Editing an antibody Fv against Haemophilus influenzae HI_0292

The target is the uncharacterized protein HI_0292 from Haemophilus influenzae.

Target sequence: MKTITLNIKGIHCGCCVKSLTQVLTELDGVQSADVQLEGKANITFDENRVNVAQLIEVIEDAGFDATE

Starting heavy chain (HC) and light chain (LC), each numbered sequentially: VH: QVQLKESGPGLVAPSQSLSITCTVSGFSVDDYNVHWVRQPPGKGLEWLGIIFYQDQERYDSALMSRLSISKDNSKSQVFLKMNSLQSTDTAMYYCASLGHVDDEYYNYWGQGTLVTVSA VL: DVLMTQTPLSLPVSLGDQASISCRSSQIFLGSRASKNLEWYLQKPGQSPKLLIYKGSNRFSGVPDRFSGSGSGTDFTLKISGVEAEDLGVYYCFQLRRRQGTFGGGTQLEIK

Here is the predicted structure of the unmutated complex.
Amino acid sequence: MKTITLNIKGIHCGCCVKSLTQVLTELDGVQSADVQLEGKANITFDENRVNVAQLIEVIEDAGFDATE
Amino acid sequence: QVQLKESGPGLVAPSQSLSITCTVSGFSVDDYNVHWVRQPPGKGLEWLGIIFYQDQERYDSALMSRLSISKDNSKSQVFLKMNSLQSTDTAMYYCASLGHVDDEYYNYWGQGTLVTVSA
Amino acid sequence: DVLMTQTPLSLPVSLGDQASISCRSSQIFLGSRASKNLEWYLQKPGQSPKLLIYKGSNRFSGVPDRFSGSGSGTDFTLKISGVEAEDLGVYYCFQLRRRQGTFGGGTQLEIK
Repeated sequence: MKTITLNIKGIHCGCCVKSLTQVLTELDGVQSADVQLEGKANITFDENRVNVAQLIEVIEDAGFDATE
Repeated sequence: QVQLKESGPGLVAPSQSLSITCTVSGFSVDDYNVHWVRQPPGKGLEWLGIIFYQDQERYDSALMSRLSISKDNSKSQVFLKMNSLQSTDTAMYYCASLGHVDDEYYNYWGQGTLVTVSA
Repeated sequence: DVLMTQTPLSLPVSLGDQASISCRSSQIFLGSRASKNLEWYLQKPGQSPKLLIYKGSNRFSGVPDRFSGSGSGTDFTLKISGVEAEDLGVYYCFQLRRRQGTFGGGTQLEIK
């Protein structure tokens, strides 16, 4: 298990936090995602099942922008 | 009750621009995502783009140089603009609110508006 | 770009038959086998499409339990047990990935 922090642009409300948390935790290999209003996400995942590029992809497909 | 309705020009000459308005009732356009989808006569569905509730936009990669999507919450409207029309852009155009927010999945489509590109 | 291949293109059935429709997305990017984000729509003649299945296997509200979805990643299947006349029309799969929404080419479910 690995934990990283992503920087996310476009989070403005609790509904954004809830939506992003859901799309991240539904991804196979993600154990937990702590998405914060200030635009950070702490994500714990199995690096044998999912990688950082996939984490960024699902965030961007939800309409946000993510960087390491 | 949620409703979406497209309003477009009907007939457009080649090389001109298309503007379609999607008028929404029963929800705020700042709360839900809106997709634009078209269907050429006798053909399948083609995704054009999306405007997300947080104002981000994504476009079909082949069409993105010709497309723009915008919204006006005060009028409850979403707009599609497509430049440089050709006859192959003749299609039924739909706006649709698809996806989920706050654990609720939703699926609402307009009835569509036919746009014919003809000299 | 994501490509969605839907098979078969035409599926003639008798009423009461089981029908099976396949949707495959390209594997050219990422570990796509982790994704379950695929939707199934039915479009009846002269109507707008209607959602049947979301997230690969969840029936949308009001959809009969004879519809079932399965699969993940790049391979998804829609099954209809005991086809009824109201099920006839064109079925589409849809996925929004890699900044692209993509519909499959459609499967026309029709009476033999």

Every structure and outcome here is a computed prediction, and none comes from an experiment.

1. What happens with F to L at HC position 52 (CDR-H2) and L to N at LC position 30 (CDR-L1)? Result: the candidate ranks far worse than the starting design, which remains the baseline. In that design, HC F52 rests against target D61, A62 and G63, and LC L30 against target A53, Q54 and E57. The candidate has no reliable docked structure. Trading an aromatic ring and a hydrophobic side chain away may weaken both patches, but their effects cannot be separated here.

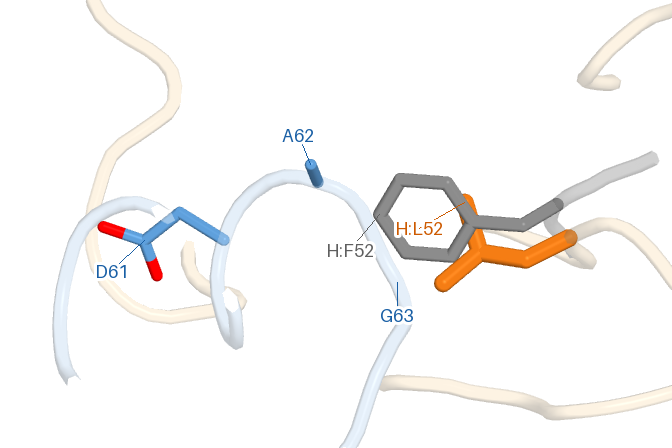
HC F52L overlaid on the baseline's pose near target D61, A62 and G63, with the old side chain gray, the new one orange and target residues blue. Throughout, dashed lines are the polar contacts of just the one model drawn; the text follows the consensus of the predictions, so the two can differ.

2. How about Y to L at HC position 53 (CDR-H2), with G to S at LC position 31 (CDR-L1)? Result: the pair is predicted to be neutral and is not kept. HC Y53 packs against target C16, which leucine only grazes, while LC S31 makes fuller contact with target Q54 than glycine does. Elsewhere, HC H100 gains a hydrogen bond to target Q22, HC F52 loses contact with target D61, and LC R98 loses its backbone hydrogen bond to target E57. The gains and losses may cancel.

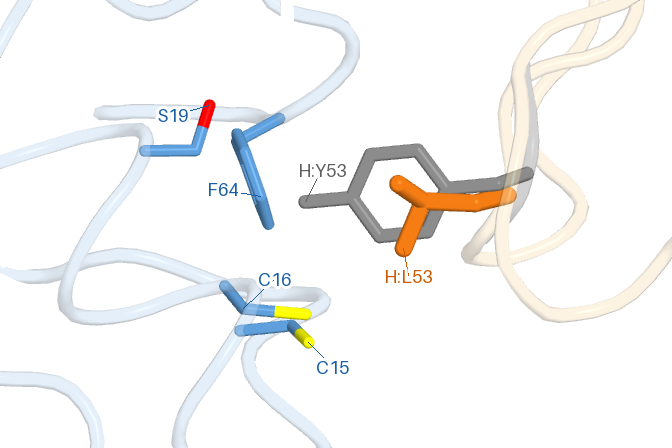
HC Y53L with target C15, C16, S19 and F64.

3. What comes of F to I at HC position 52 and D to Y at HC position 103 (CDR-H3)? Result: these edits are predicted to impair binding severely, so the baseline stands. HC D103 only brushes target Q22, whereas HC F52 lies against target D61 through G63. With no trustworthy pose for the candidate, its contacts are unknown. Branched isoleucine may be a poor substitute for a flat ring, though the bulky new tyrosine could also contribute.

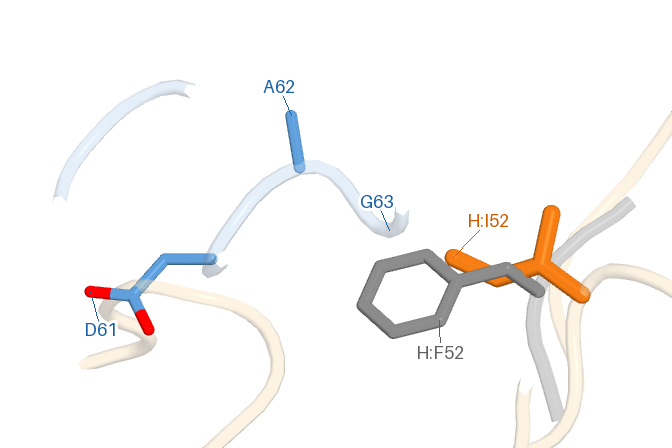
HC F52I overlaid on the baseline's pose, beside target D61, A62 and G63.

4. What do H to Y at HC position 100 (CDR-H3) and R to Y at LC position 98 (CDR-L3) do? Result: the ranking is essentially unchanged, and neither edit is adopted. HC Y100 packs and hydrogen bonds with target Q22, which histidine hardly reaches. LC Y98 keeps the packing against target E57 and the backbone hydrogen bond to target D61, but drops the one to E57. Backbone bonds need no particular side chain, which may help explain the tolerance.

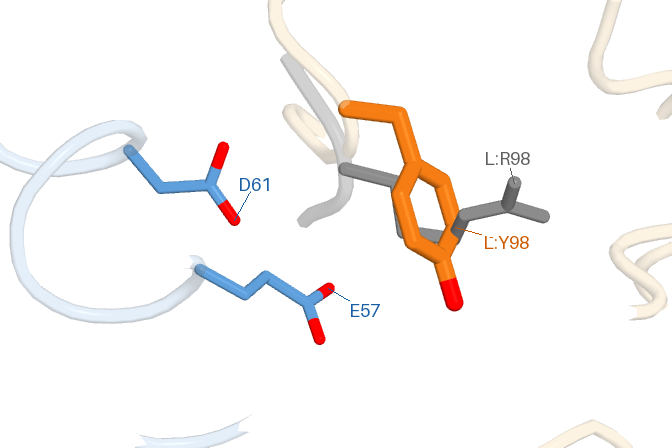
LC R98Y next to target E57 and D61.

5. What is the effect of Q to K at HC position 54 (CDR-H2)? Result: it is predicted to be deleterious and is discarded. HC Q54 hydrogen bonds to the backbone of target A62 and G63 and packs against target G63 and F64. The lysine candidate cannot be placed with confidence. Glutamine's neutral amide can both donate and accept hydrogen bonds, and a longer, charged side chain that only donates probably suits this stretch of backbone less well.

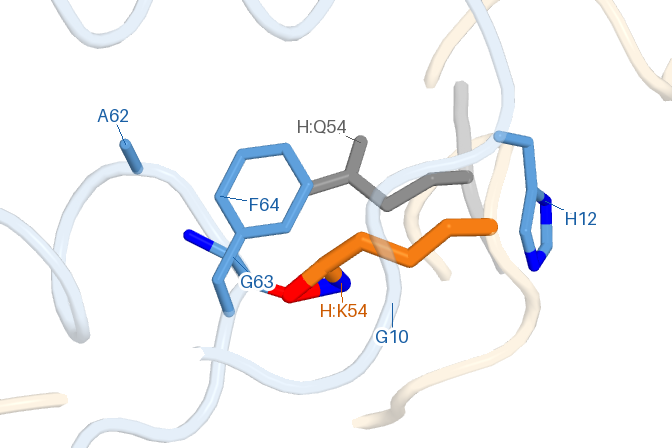
HC Q54K with target G10, H12, A62, G63 and F64.

6. How does Y to F at HC position 53 fare? Result: the edit is predicted to improve binding, and this candidate becomes the baseline. Tyrosine packs against target C16 alone, while phenylalanine also reaches target C15 and S19. The only chemical difference is the hydroxyl group. Removing it plausibly lets the ring settle against the largely nonpolar cysteines without burying a polar atom.

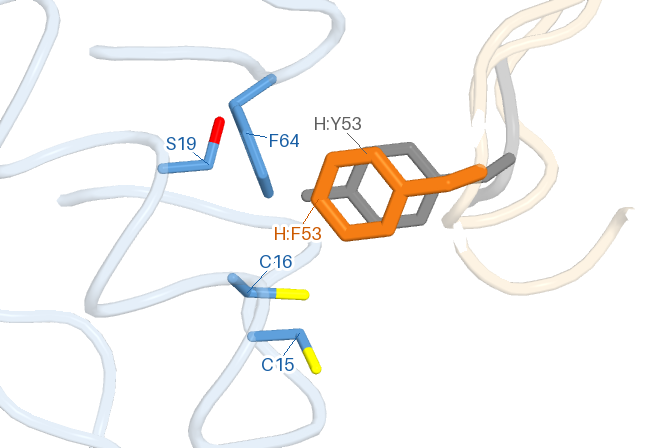
HC Y53F beside target C15, C16, S19 and F64.

7. And Q to N at HC position 54? Result: this candidate ranks worse, so glutamine stays. Asparagine has the same amide on a shorter stalk. It still hydrogen bonds to the backbone of target G63, but swaps target A62 for G10 and no longer packs against target F64. Its neighbor HC F53 also loses target C15 and S19. Taken with the lysine candidate, this suggests that reach matters here as well as chemistry.

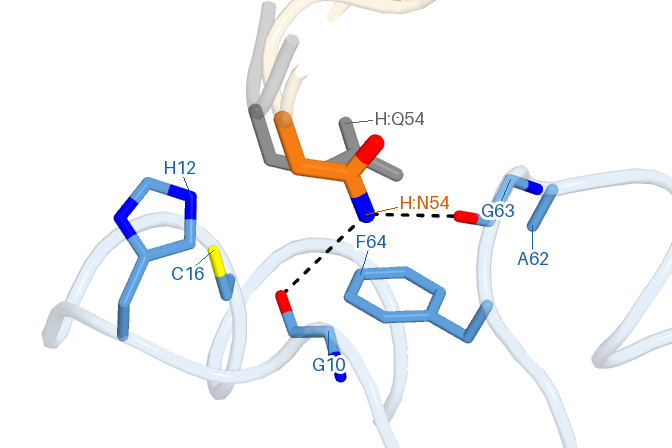
HC Q54N among target G10, H12, C16, A62, G63 and F64.

8. What follows from F to Y at HC position 53 and R to K at LC position 97 (CDR-L3)? Result: together they are predicted to weaken binding greatly, and both are dropped. Restoring tyrosine shrinks the ring's contact to target C16 again. LC K97 preserves the salt bridge to target E57, and LC R33 gains one to the same residue, but HC D102 loses a backbone hydrogen bond to target Q22. Undoing candidate 6 probably accounts for part of the decline, though the contacts do not explain its full size.

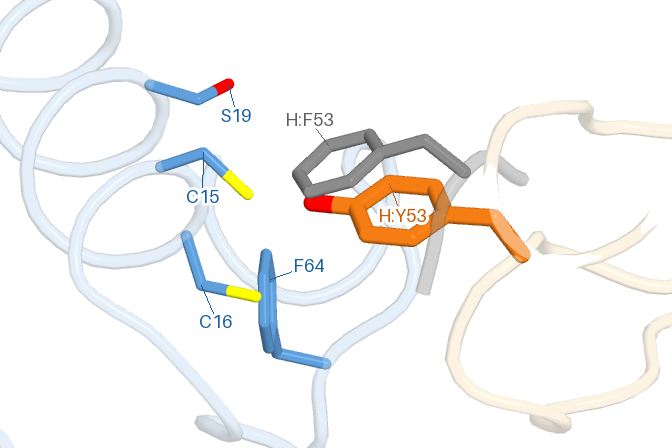
HC F53Y with target C15, C16, S19 and F64.

9. Does V to I at HC position 101 (CDR-H3) make a difference? Result: the edit is predicted to be neutral, leaving the baseline as it is. Valine has no consistent contact with the target, and the slightly larger isoleucine just skims target S19 and Q22. Such a glancing touch on polar residues probably buries too little surface to matter.

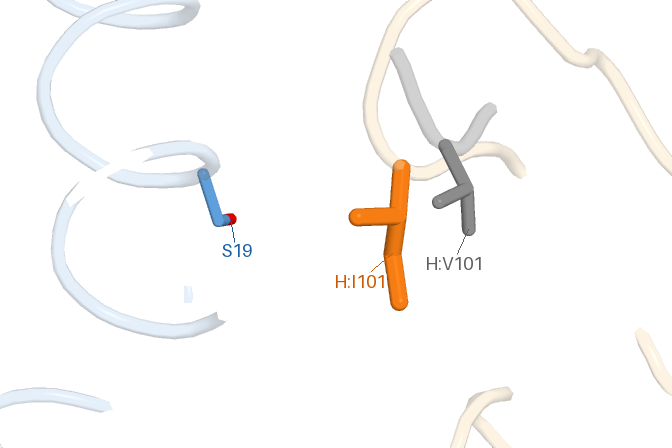
HC V101I near target S19.

10. What about F to L at HC position 52, paired with L to K at LC position 30? Result: the combination is predicted to be strongly deleterious and is set aside. In the current baseline, LC L30 only brushes target Q54, while HC F52 still covers target D61 through G63. No dependable pose emerges. The lost ring is the natural suspect, although the added charge is not tested separately.

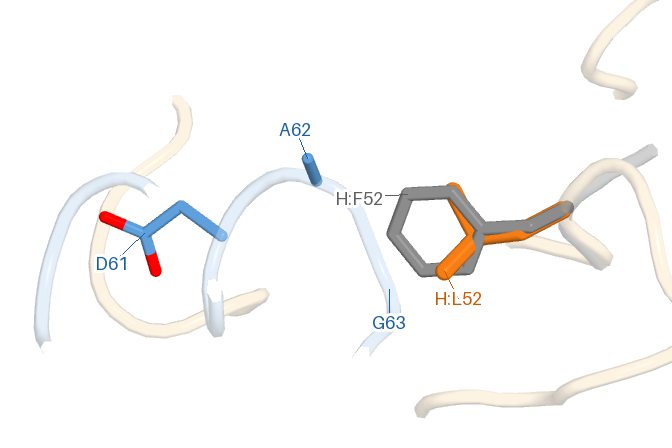
HC F52L overlaid on the baseline's pose, with target D61, A62 and G63.

11. How does F to L at HC position 52 do by itself? Result: it ranks far worse, and phenylalanine is retained. The modelled complex again becomes uncertain, so this edit alone could account for candidates 1 and 10. Target A62 and G63 have little or no side chain, leaving a surface that a broad ring can lie against. Leucine is hydrophobic too, so shape and size seem to be what it lacks.

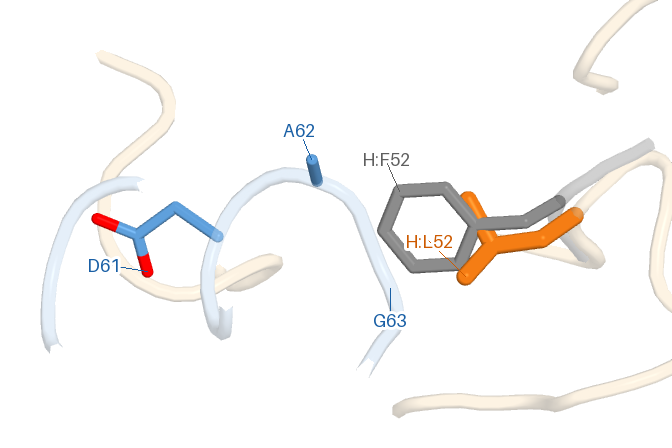
HC F52L superimposed on the baseline's pose at target D61, A62 and G63.

12. What happens with V to F at HC position 34 (CDR-H1) and R to Y at LC position 33 (CDR-L1)? Result: the pair is predicted to strengthen binding, and both edits enter the baseline. LC R33 only skims target D28, N48, R49, N51 and Q54. Tyrosine instead packs against target L27, V58 and D61 and hydrogen bonds to D61, a natural use for a nonpolar ring with a polar tip. LC F29 also gains packing on target Q54, and LC R98 a salt bridge to target E57. HC position 34 has no steady target contact either way. The contacts point to the tyrosine, but an indirect effect of HC F34 cannot be excluded.

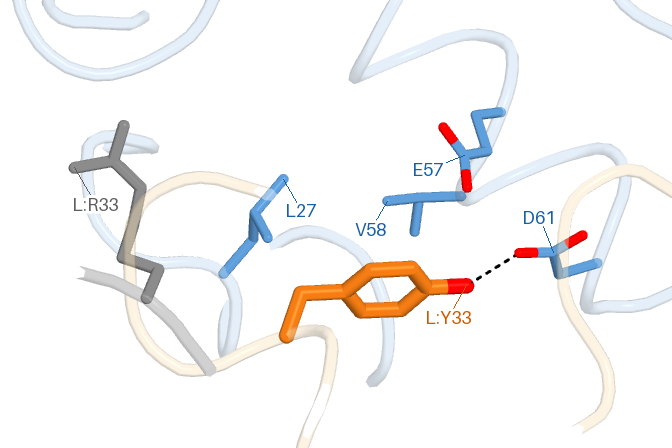
LC R33Y, with the two designs superimposed, beside target L27, E57, V58 and D61.

13. What do D to S at HC position 103 and R to K at LC position 97 bring? Result: they are predicted to impair binding and are not carried forward. Serine removes a negative charge close to target E26, which ought to help, and only grazes target Q22. Lysine keeps the salt bridge to target E57. However, LC F29 loses its packing on that glutamate, and LC R99 its backbone hydrogen bond to target D61. Both candidates containing LC K97 rank worse, which casts suspicion on lysine without isolating it.

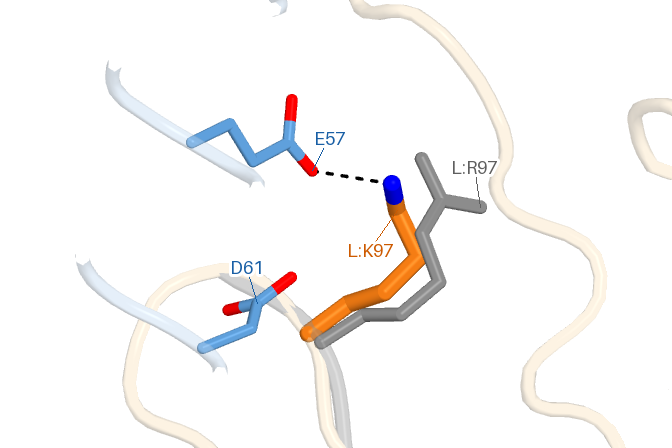
LC R97K next to target E57 and D61.

14. What is the effect of F to N at HC position 52? Result: binding is predicted to weaken sharply, so the baseline holds. Here HC F52 packs against target A62 and G63, and with asparagine there is no credible pose. A small polar amide presumably cannot cover that surface, in keeping with the apparent need for a ring.

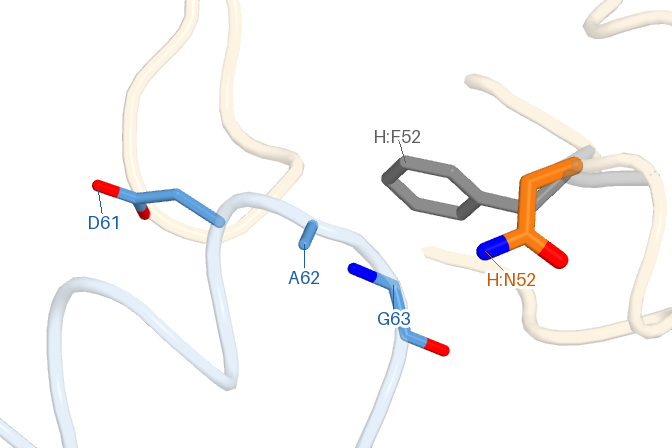
HC F52N overlaid on the baseline's pose near target D61, A62 and G63.

15. How do F to V at HC position 53 and S to H at LC position 32 (CDR-L1) fare? Result: the candidate ranks below the baseline and is dropped. HC F53 packs against target C16 and LC S32 hydrogen bonds to target D28, but neither replacement keeps a steady contact. Valine may be too short, and histidine too bulky for serine's spot. Either loss could explain the outcome.

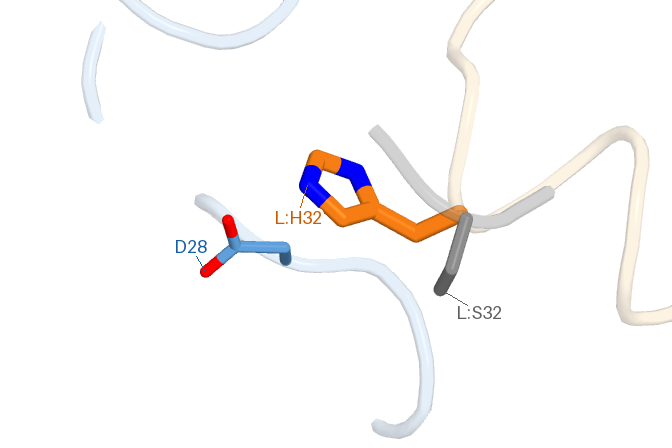
LC S32H beside target D28.

16. What comes of D to E at HC position 103? Result: the ranking hardly moves, and aspartate stays. Glutamate no longer sits close to the like charge of target E26, but makes only a faint contact with target Q22. The position seems peripheral, with little to gain from moving its charge.

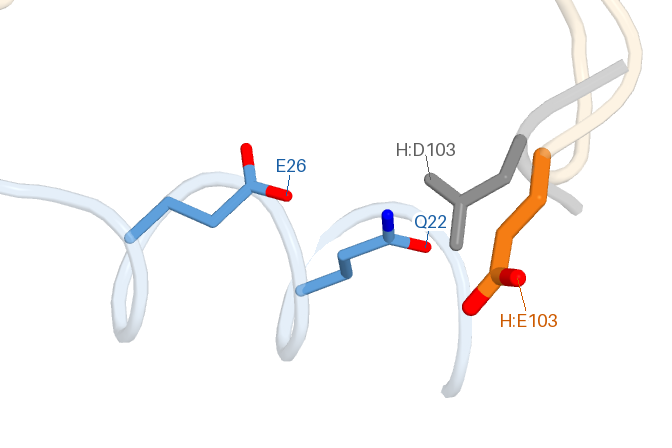
HC D103E with target Q22 and E26.

17. What about L to F at LC position 96 and R to I at LC position 97, both in CDR-L3? Result: the pair is predicted to be beneficial, and both edits are kept. Phenylalanine packs against target D61, which leucine only grazes. Isoleucine gives up the salt bridge to target E57 and just brushes D61. LC R99 also loses its salt bridge to target D65, but HC Q54, Q56 and R58 gain packing on target G10, D65 and E60, respectively. Closer packing may outweigh the lost charge pairs, though neither edit can be credited alone.

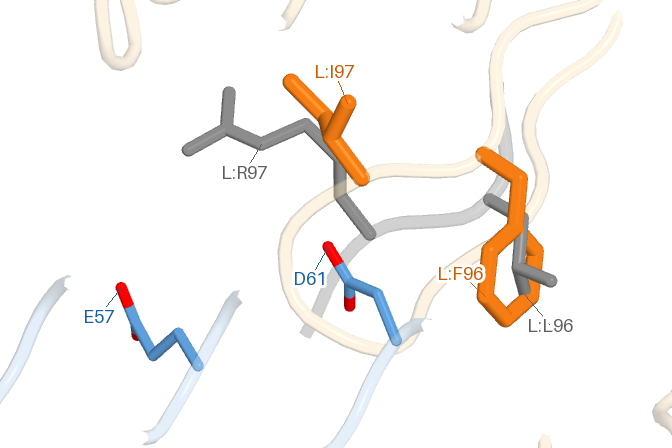
LC L96F and R97I with target E57 and D61.

Candidate 17 is the best design overall. It ranks far better than the start and has a confidently predicted interface, carrying HC V34F and Y53F along with LC R33Y, L96F and R97I.

Final sequences: VH: QVQLKESGPGLVAPSQSLSITCTVSGFSVDDYNFHWVRQPPGKGLEWLGIIFFQDQERYDSALMSRLSISKDNSKSQVFLKMNSLQSTDTAMYYCASLGHVDDEYYNYWGQGTLVTVSA VL: DVLMTQTPLSLPVSLGDQASISCRSSQIFLGSYASKNLEWYLQKPGQSPKLLIYKGSNRFSGVPDRFSGSGSGTDFTLKISGVEAEDLGVYYCFQFIRRQGTFGGGTQLEIK

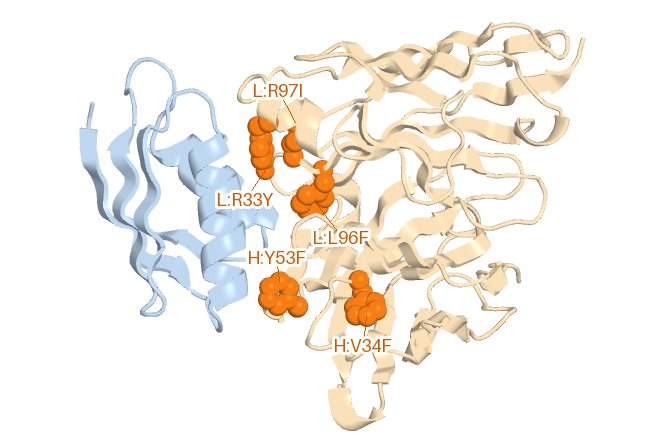
The whole final complex, with the target pale blue, the binder pale orange and side chains that differ from the start as orange spheres.

So what does this target want from a binder? The predictions favor aromatic rings and well-placed polar groups around target E57 through D65. In CDR-H2, that means phenylalanine at HC 52 over target A62 and G63, phenylalanine at HC 53 against target C16, and glutamine at HC 54 to reach the target backbone. HC Q56 and R58 pair with target D65.

On the other chain, the favored design places LC F29 and L30 against target Q54, Y33 against target L27, V58 and D61, and F96 against target D61. Positive side chains meet the acidic surface: LC R98 and R99 at target E57, R99 also at target E60, and LC K36 at target E26. The salt bridge from LC 97 appears dispensable, at least alongside LC F96.

Above all, the predictions argue against losing the ring at HC 52. They also disfavor lysine or asparagine at HC 54 and tyrosine at HC 53. Lysine at LC 97, valine at HC 53 and histidine at LC 32 are suspect, though seen only alongside other edits, and conservative changes at HC 101 and 103 offer little.